The target is a DUF4440 domain-containing protein from Pseudoalteromonas.

Target sequence: MKSNLPVDLSLSQHLVMLELSLLKPNVRASSQMLDNLLADDFVEFSATGKCFDKQHVLSRLPSEMMPDFHNQDFDVRLISAEIAQVTYRARLVRDKEPRPQFSNRSSIWRKTTDGWQMVFHQGTPCAEFTIDKK

Starting minibinder: MSELERRLLEKHERNPLAIFRLIEPQDDDEAFEEYFNLRTEFMREGPELEEARRRFRRKIARFLARFDRKHGGLLERQ

Co-folded model of the target and the binder:
């Protein structure tokens, strides 16, 4: 049971696209694209228990080495007409680390007159799950 | 609108995320950024507005055909 409020398929797929775009190196190197995607009040609680705001993320992402990130089981639900939650499960493999790290992910997106922006992201470590072949 | 444009537009309308997943992993940042900007502009303008929808359909169809020709028919094959 994932979607308690109606969500248009077009919007659902758009928000998943935006979520995945934040993982691309070229997006993470573009201050303009990041500024468009992240709300000014953005906060992240990382899977390692750290807290970051938008300023910190903008300064960090362009130089950060991306881990090998597999995301699956996306769900999108509207909390209100202008607030959506995106959830999914992620496996992360870091360079020089032998074990994959699994997490549940949740992002909150807010609609503005200029589009949708992420206001919150949280990763929570979880038990290993089966990787879809797709 | 050409036949290729129409076919690719219809594929995109049926499953935009599937098309995104074909575009995203190609080593073609310029194409990714163009696709991204077209989608975000459309969503900003209001996908419920007929004029915005008409403009988006025209622009995305041209982009998809250009991308497909550049990438050896990748989108049409899938």
């Amino acid at each position: 049971m994932k979607s308690n409020l109606p969500v248009d398929l077009s919007l659902s797929q758009h928000l998943v696209m935006l979520e995945l775009s934040l993982l691309k190196p070229n997006v993470r190197a573009s201050s303009q694209m990041l500024d468009n995607l992240l709300a000014d009040d953005f906060v992240e609680f990382s899977a390692t228990g750290k807290c970051f705001d938008k300023q910190h993320v903008l300064s960090r992402l362009p130089s950060e080495m991306m881990p090998d990130f597999h995301n699956q089981d996306f769900d999108v639900r509207l909390i209100s007409a202008e607030i959506a939650q995106v959830t999914y499960r992620a496996r992360l493999v870091r360079d020089k680390e032998p074990r994959p790290q699994f997490s549940n992910r949740s992002s909150i997106w807010r609609k503005t007159t200029d589009g949708w922006q992420m206001v919150f992201h949280q990763g929570t470590p979880c038990a290993e799950f089966t990787i879809d072949k797709k | 609108m050409s036949e290729l444009e129409r076919r690719l537009l219809e594929k995109h309308e049926r499953n935009p995320l599937a098309i995104f997943r074909l575009i995203e992993p190609q080593d073609d940042d310029e194409a990714f950024e163009e696709y991204f900007n077209l989608r975000t502009e459309f969503m900003r303008e209001g996908p419920e507005l007929e004029e915005a929808r008409r403009r988006f359909r025209r622009k995305i169809a041209r982009f998809l055909a250009r991308f497909d020709r550049k990438h050896g028919g990748l989108l049409e094959r899938q």

All structures and binding outcomes here are a computer model's predictions, not measurements.

Q: In the starting binder, P16 sits in helix 2 and rests against the target's Q13. What does P16->Q do?

A: Predicted affinity is lower, so the starting design remains the incumbent. The glutamine still touches target Q13, and binder R39 and M43 gain contacts with target S10, but binder E24 loses its backbone hydrogen bond to target K24. Proline's rigidity may help set the beginning of the helix in a way that glutamine cannot.

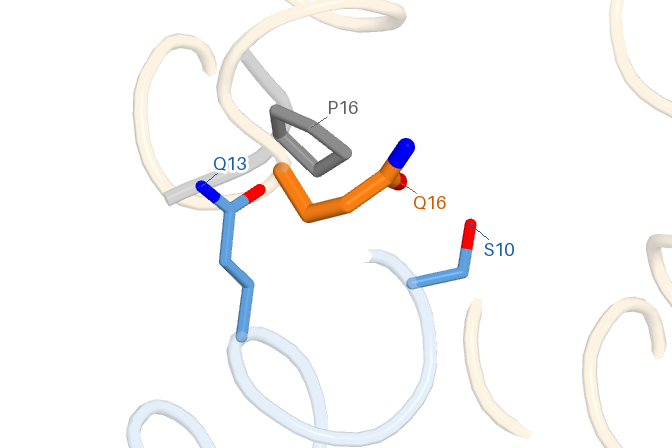
P16->Q, with the old side chain in gray, the new one in orange, and target residues S10 and Q13 in blue. Each close-up shows one of several predicted models, with close polar atoms joined by dashes; the description keeps to bonds found in a majority of the models.

Q: Binder F20, a turn further along helix 2, lies against the target's M17 and L20. How does F20->I fare?

A: Computed binding goes down sharply, and the model no longer places the binder reliably. Isoleucine is hydrophobic too, but it is shorter and branches near the backbone, so it probably cannot cover those two side chains as the ring does.

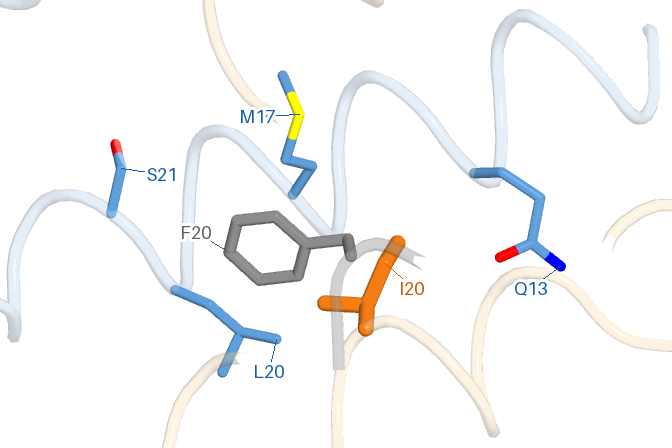
F20->I beside target residues Q13, M17, L20 and S21.

Q: Binder L17, also in helix 2, touches the target's Q13 and V16. What follows from L17->K?

A: The change is predicted to be very damaging, and no dependable bound structure emerges. A likely reason is that lysine brings a charge to the nonpolar surface of target V16, where shedding its water would be costly.

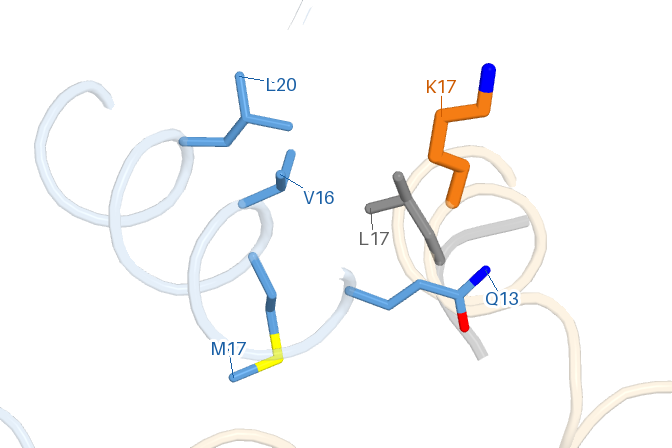
L17->K laid onto the earlier design's pose, with target Q13, V16, M17 and L20.

Q: In helix 3, binder F32 nestles against the target's S21, K24 and V27. What is the effect of F32->L?

A: Predicted affinity is far lower, and the binder's position becomes uncertain. Leucine keeps the nonpolar character but lacks the broad, flat ring, which presumably spans the space between the target's valine and the hydrocarbon stem of its lysine.

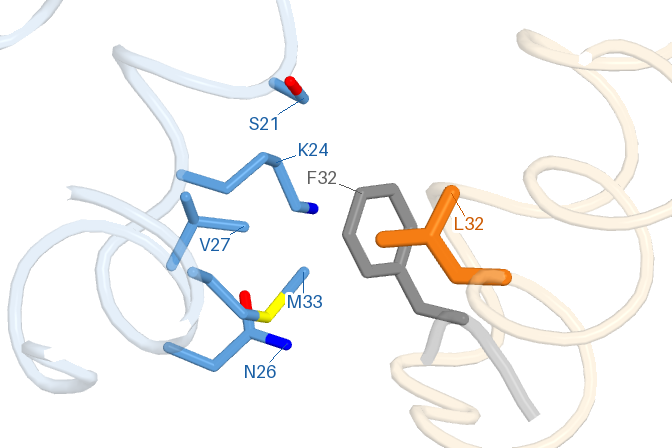
F32->L among target residues S21, K24, N26, V27 and M33.

Q: Back at binder P16, next to target Q13, what happens with P16->N?

A: Computed binding goes down a long way, further than with glutamine, and the model cannot settle on a complex. Both amides give up proline's constraint on the backbone. Asparagine is also less comfortable within a helix, which may account for the larger loss.

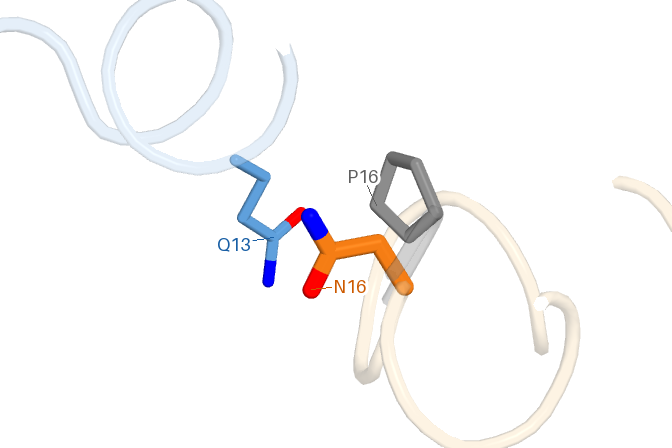
P16->N laid onto the earlier design's pose, near target Q13.

Q: What if binder F32, the ring against target S21, K24 and V27, undergoes F32->M?

A: This step is predicted to be severely damaging and yields no trustworthy arrangement of the two proteins. Methionine is longer and more flexible than leucine, yet it too falls far short. Together they suggest that the site needs the ring's shape as well as its hydrophobicity.

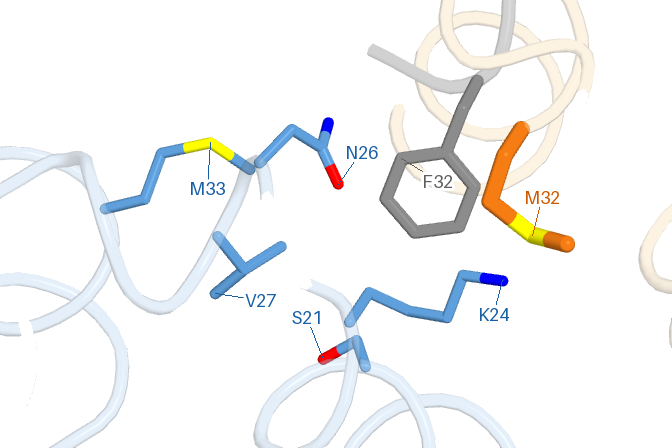
F32->M with the target's S21, K24, N26, V27 and M33.

Q: Binder F36, in helix 3, contacts the target's L18, S21, M33 and L37. How does the design respond to F36->A?

A: Its predicted affinity is much lower, with no clear binding mode. Alanine suits a helix, but its methyl group probably leaves this largely hydrophobic patch of the target uncovered.

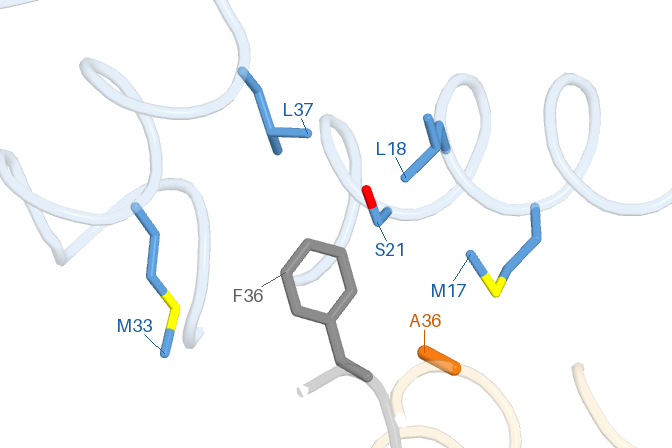
F36->A facing target residues M17, L18, S21, M33 and L37.

Q: Binder F20 covers target M17 and L20 in the incumbent. What does F20->E bring?

A: Computed binding goes down steeply, and the model is unsure where the binder belongs. The change removes the ring and offers a carboxylate to two nonpolar side chains. Since uncharged isoleucine also fares badly, the charge is probably only part of the problem.

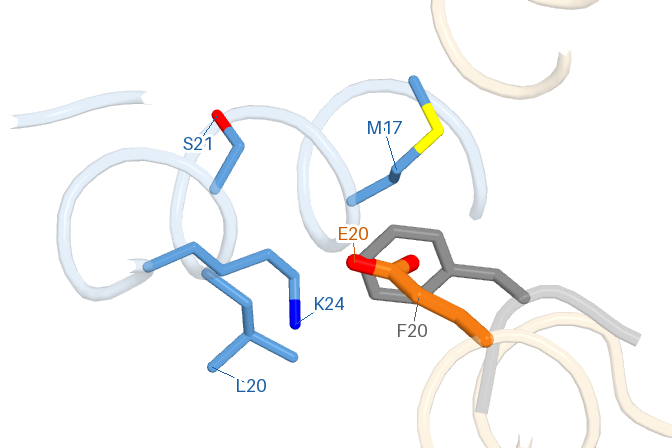
F20->E alongside target M17, L20, S21 and K24.

Q: What comes of F36->L, at the binder position that meets target L18, S21, M33 and L37?

A: It is predicted to be highly damaging, and the complex is too uncertain to read contacts from. Leucine keeps much more bulk than alanine, but apparently lacks the reach or shape for this patch. The starting design is still the incumbent.

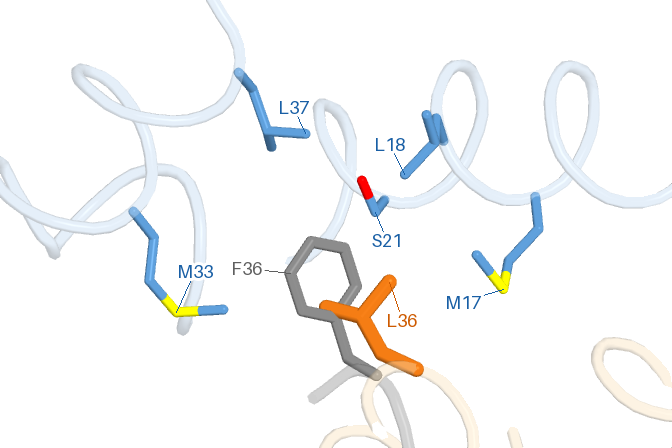
F36->L with target residues M17, L18, S21, M33 and L37.

Q: Binder E24, in helix 2, leans on the target's K24 and forms both a salt bridge and a backbone hydrogen bond with it. What does E24->M do?

A: Predicted affinity is higher, and this variant becomes the incumbent. The salt bridge is gone, but the methionine keeps the backbone hydrogen bond and the contact with target K24 while also reaching target L20 and L23. An exposed salt bridge often contributes little because water competes for both charges, so the added nonpolar contact plausibly outweighs it.

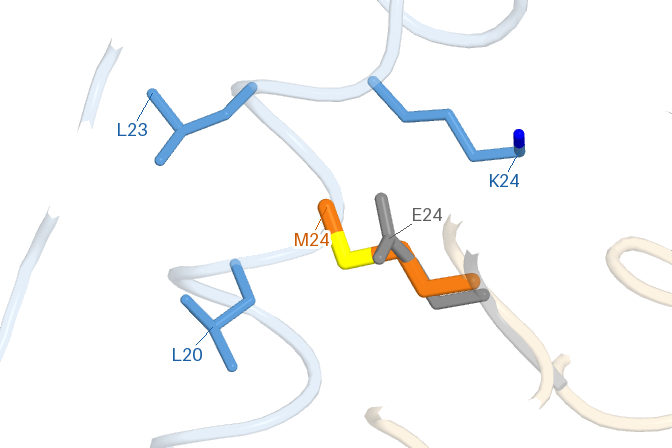
E24->M next to target L20, L23 and K24.

Q: With M24 in place, binder F36 touches target M17, L18, S21 and L37. How does F36->L fare in this setting?

A: Computed binding again goes down heavily, and no reliable complex is found. The gain at binder position 24 does not appear to make this ring dispensable, so F36 stays.

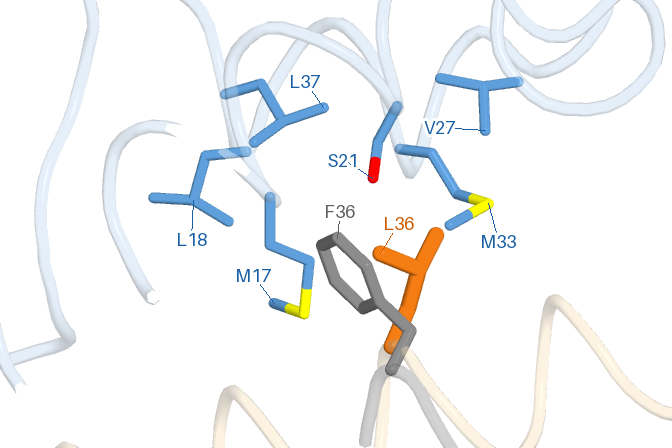
F36->L laid onto the earlier design's pose, with target M17, L18, S21, V27, M33 and L37.

Q: Binder P25, in helix 2, has no consistent contact with the target. What is the result of P25->E?

A: The change is predicted to be advantageous, and the incumbent now carries both M24 and E25. The glutamate makes no lasting target contact either. Elsewhere, binder L17 gains a contact with target M17 and binder R21 hydrogen bonds to target N71, while binder M24 loses its backbone hydrogen bond to target K24. The benefit is probably indirect: proline strains a helix beyond its first turn, and replacing it may let helix 2 sit better against the target.

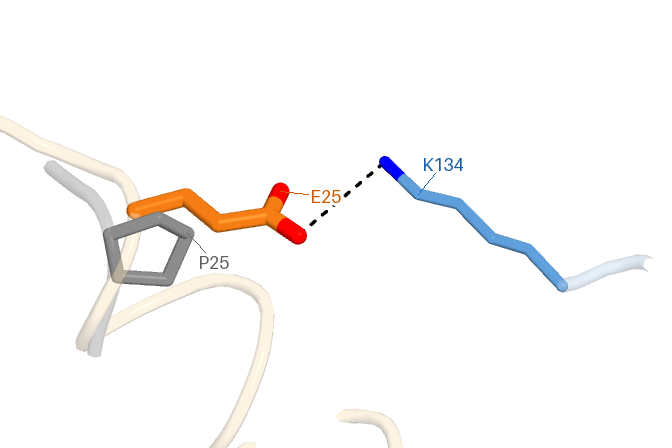
P25->E, shown with target residue K134.

Q: Binder P47 lies in a loop and only grazes the target's S10. What happens with P47->Q?

A: Predicted affinity is far lower. The glutamine lies against target K111, and binder R39 gains a contact with target H14. However, binder R21 loses its hydrogen bond to target N71, and binder F36 parts from target M17. These shifts do not clearly explain so large a drop, though the proline may hold the loop in a shape that supports the binding helices.

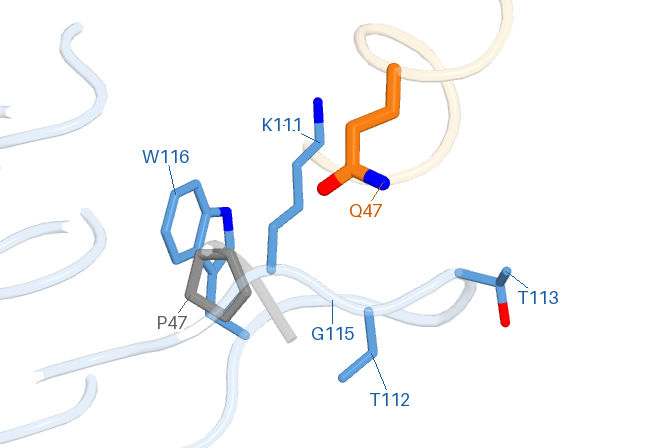
P47->Q, with the old binder laid onto the new pose, near target K111, T112, T113, G115 and W116.

Q: Binder L17 now touches target Q13, V16 and M17. What does L17->F do there?

A: Computed binding goes down greatly. The ring keeps target V16 and reaches target L20, but gives up Q13 and M17. Binder R21 loses its hold on both L20 and N71 of the target, while binder R44 gains a contact with target D114. The larger side chain seems to fit poorly in leucine's place and may crowd R21 aside.

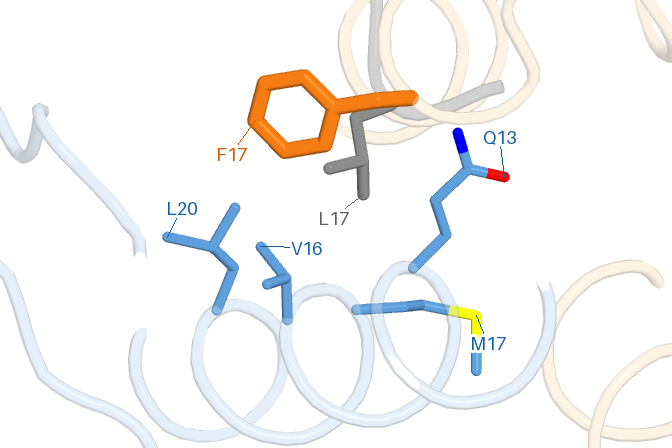
L17->F among the target's Q13, V16, M17 and L20.

Q: In the incumbent with M24 and E25, binder F32 still meets target S21, K24 and V27. How does F32->L turn out here?

A: As in the starting design, it is predicted to be very damaging, and the model finds no convincing placement. The improvements in helix 2 seemingly cannot make up for losing this ring from helix 3.

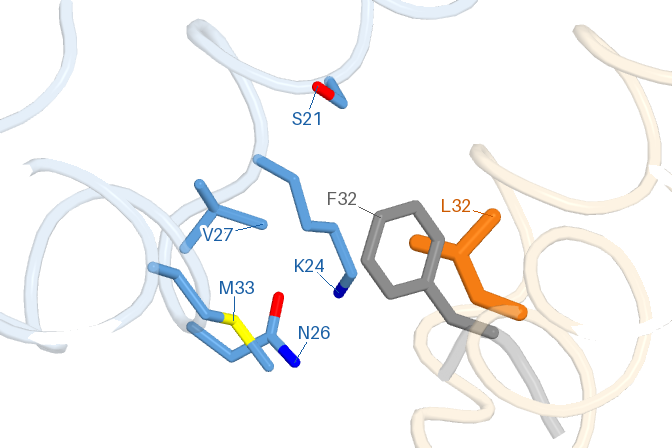
F32->L beside target S21, K24, N26, V27 and M33.

Q: Binder M43, in helix 3, stretches across the target's S10, L11 and H14. What is the effect of M43->V?

A: Predicted affinity is lower, so methionine stays. Of those target residues, valine reaches only H14. Binder L17 also loses touch with target M17, and binder M24 with target K24. The shorter reach is a likely cause, and valine's weaker preference for helices may add to it.

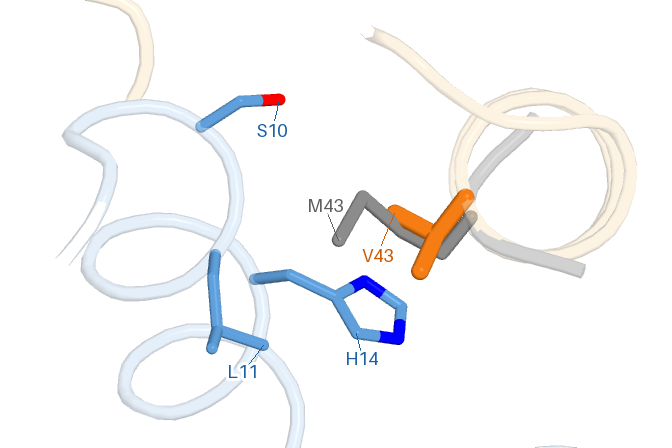
M43->V against target residues S10, L11 and H14.

Q: Binder P16 still rests on target Q13. What does P16->Q do alongside M24 and E25?

A: Computed binding goes down, and the incumbent is unchanged. The glutamine touches target Q13 and now hydrogen bonds to it, but binder L17 loses its contact with target M17. The new bond apparently does not repay the loss of proline's rigidity and the neighboring nonpolar contact.

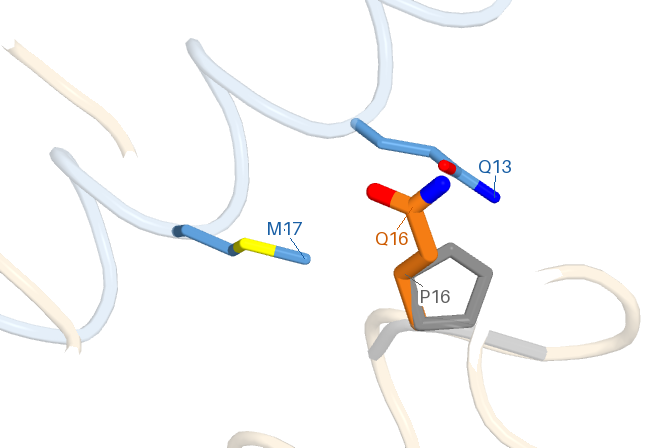
P16->Q with the target's Q13 and M17.

Q: Which design comes out best overall?

A: It is the starting binder with E24->M and P25->E. Its predicted affinity is far higher than the start's, and its interface is modelled with confidence.

Final sequence: MSELERRLLEKHERNPLAIFRLIMEQDDDEAFEEYFNLRTEFMREGPELEEARRRFRRKIARFLARFDRKHGGLLERQ

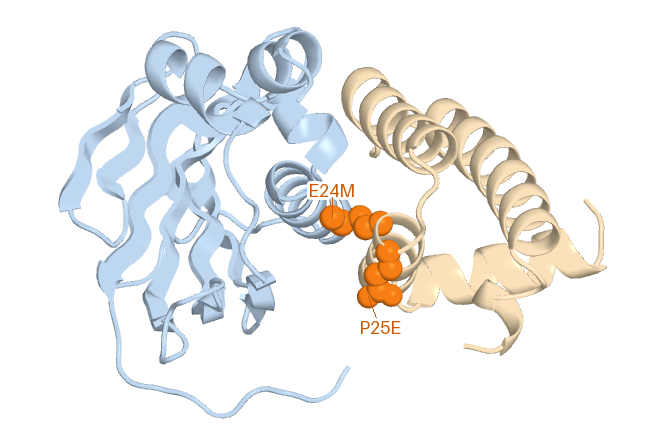
The whole final complex, with the target in pale blue, the binder in pale orange, and the side chains changed by E24->M and P25->E as orange spheres.

Q: What does this target want from a binder?

A: The predictions favor closely fitted nonpolar side chains along the target's helical surface from S10 to S21 and the residues just beyond it. Three binder phenylalanines appear to carry the interface: F20 on target M17 and L20, F32 on target S21, K24 and V27, and F36 on target M17, L18, S21 and M33. Every replacement tried for them, even a hydrophobic one, sharply lowers computed binding. Other aromatic residues are untested there.

Around those rings, the predictions favor leucine at binder position 17 over either a charged lysine or a bulkier phenylalanine. Long, flexible methionines suit binder positions 24 and 43, the first covering target L20 and K24 and the second spanning target S10, L11 and H14. The final model also has polar links from binder R21 to target N71, binder D29 to target K24, and binder R44 to the backbone of target D114, though no step tests these directly.

Backbone shape seems to matter even where contact is slight or absent. The predictions favor keeping proline at binder position 16, early in helix 2, and at 47 in the loop, but prefer glutamate to proline at 25, later in that helix. They weigh against trimming the rings, shortening binder M43, or placing a charge against the target's nonpolar V16, M17 and L20 from binder positions 17 or 20.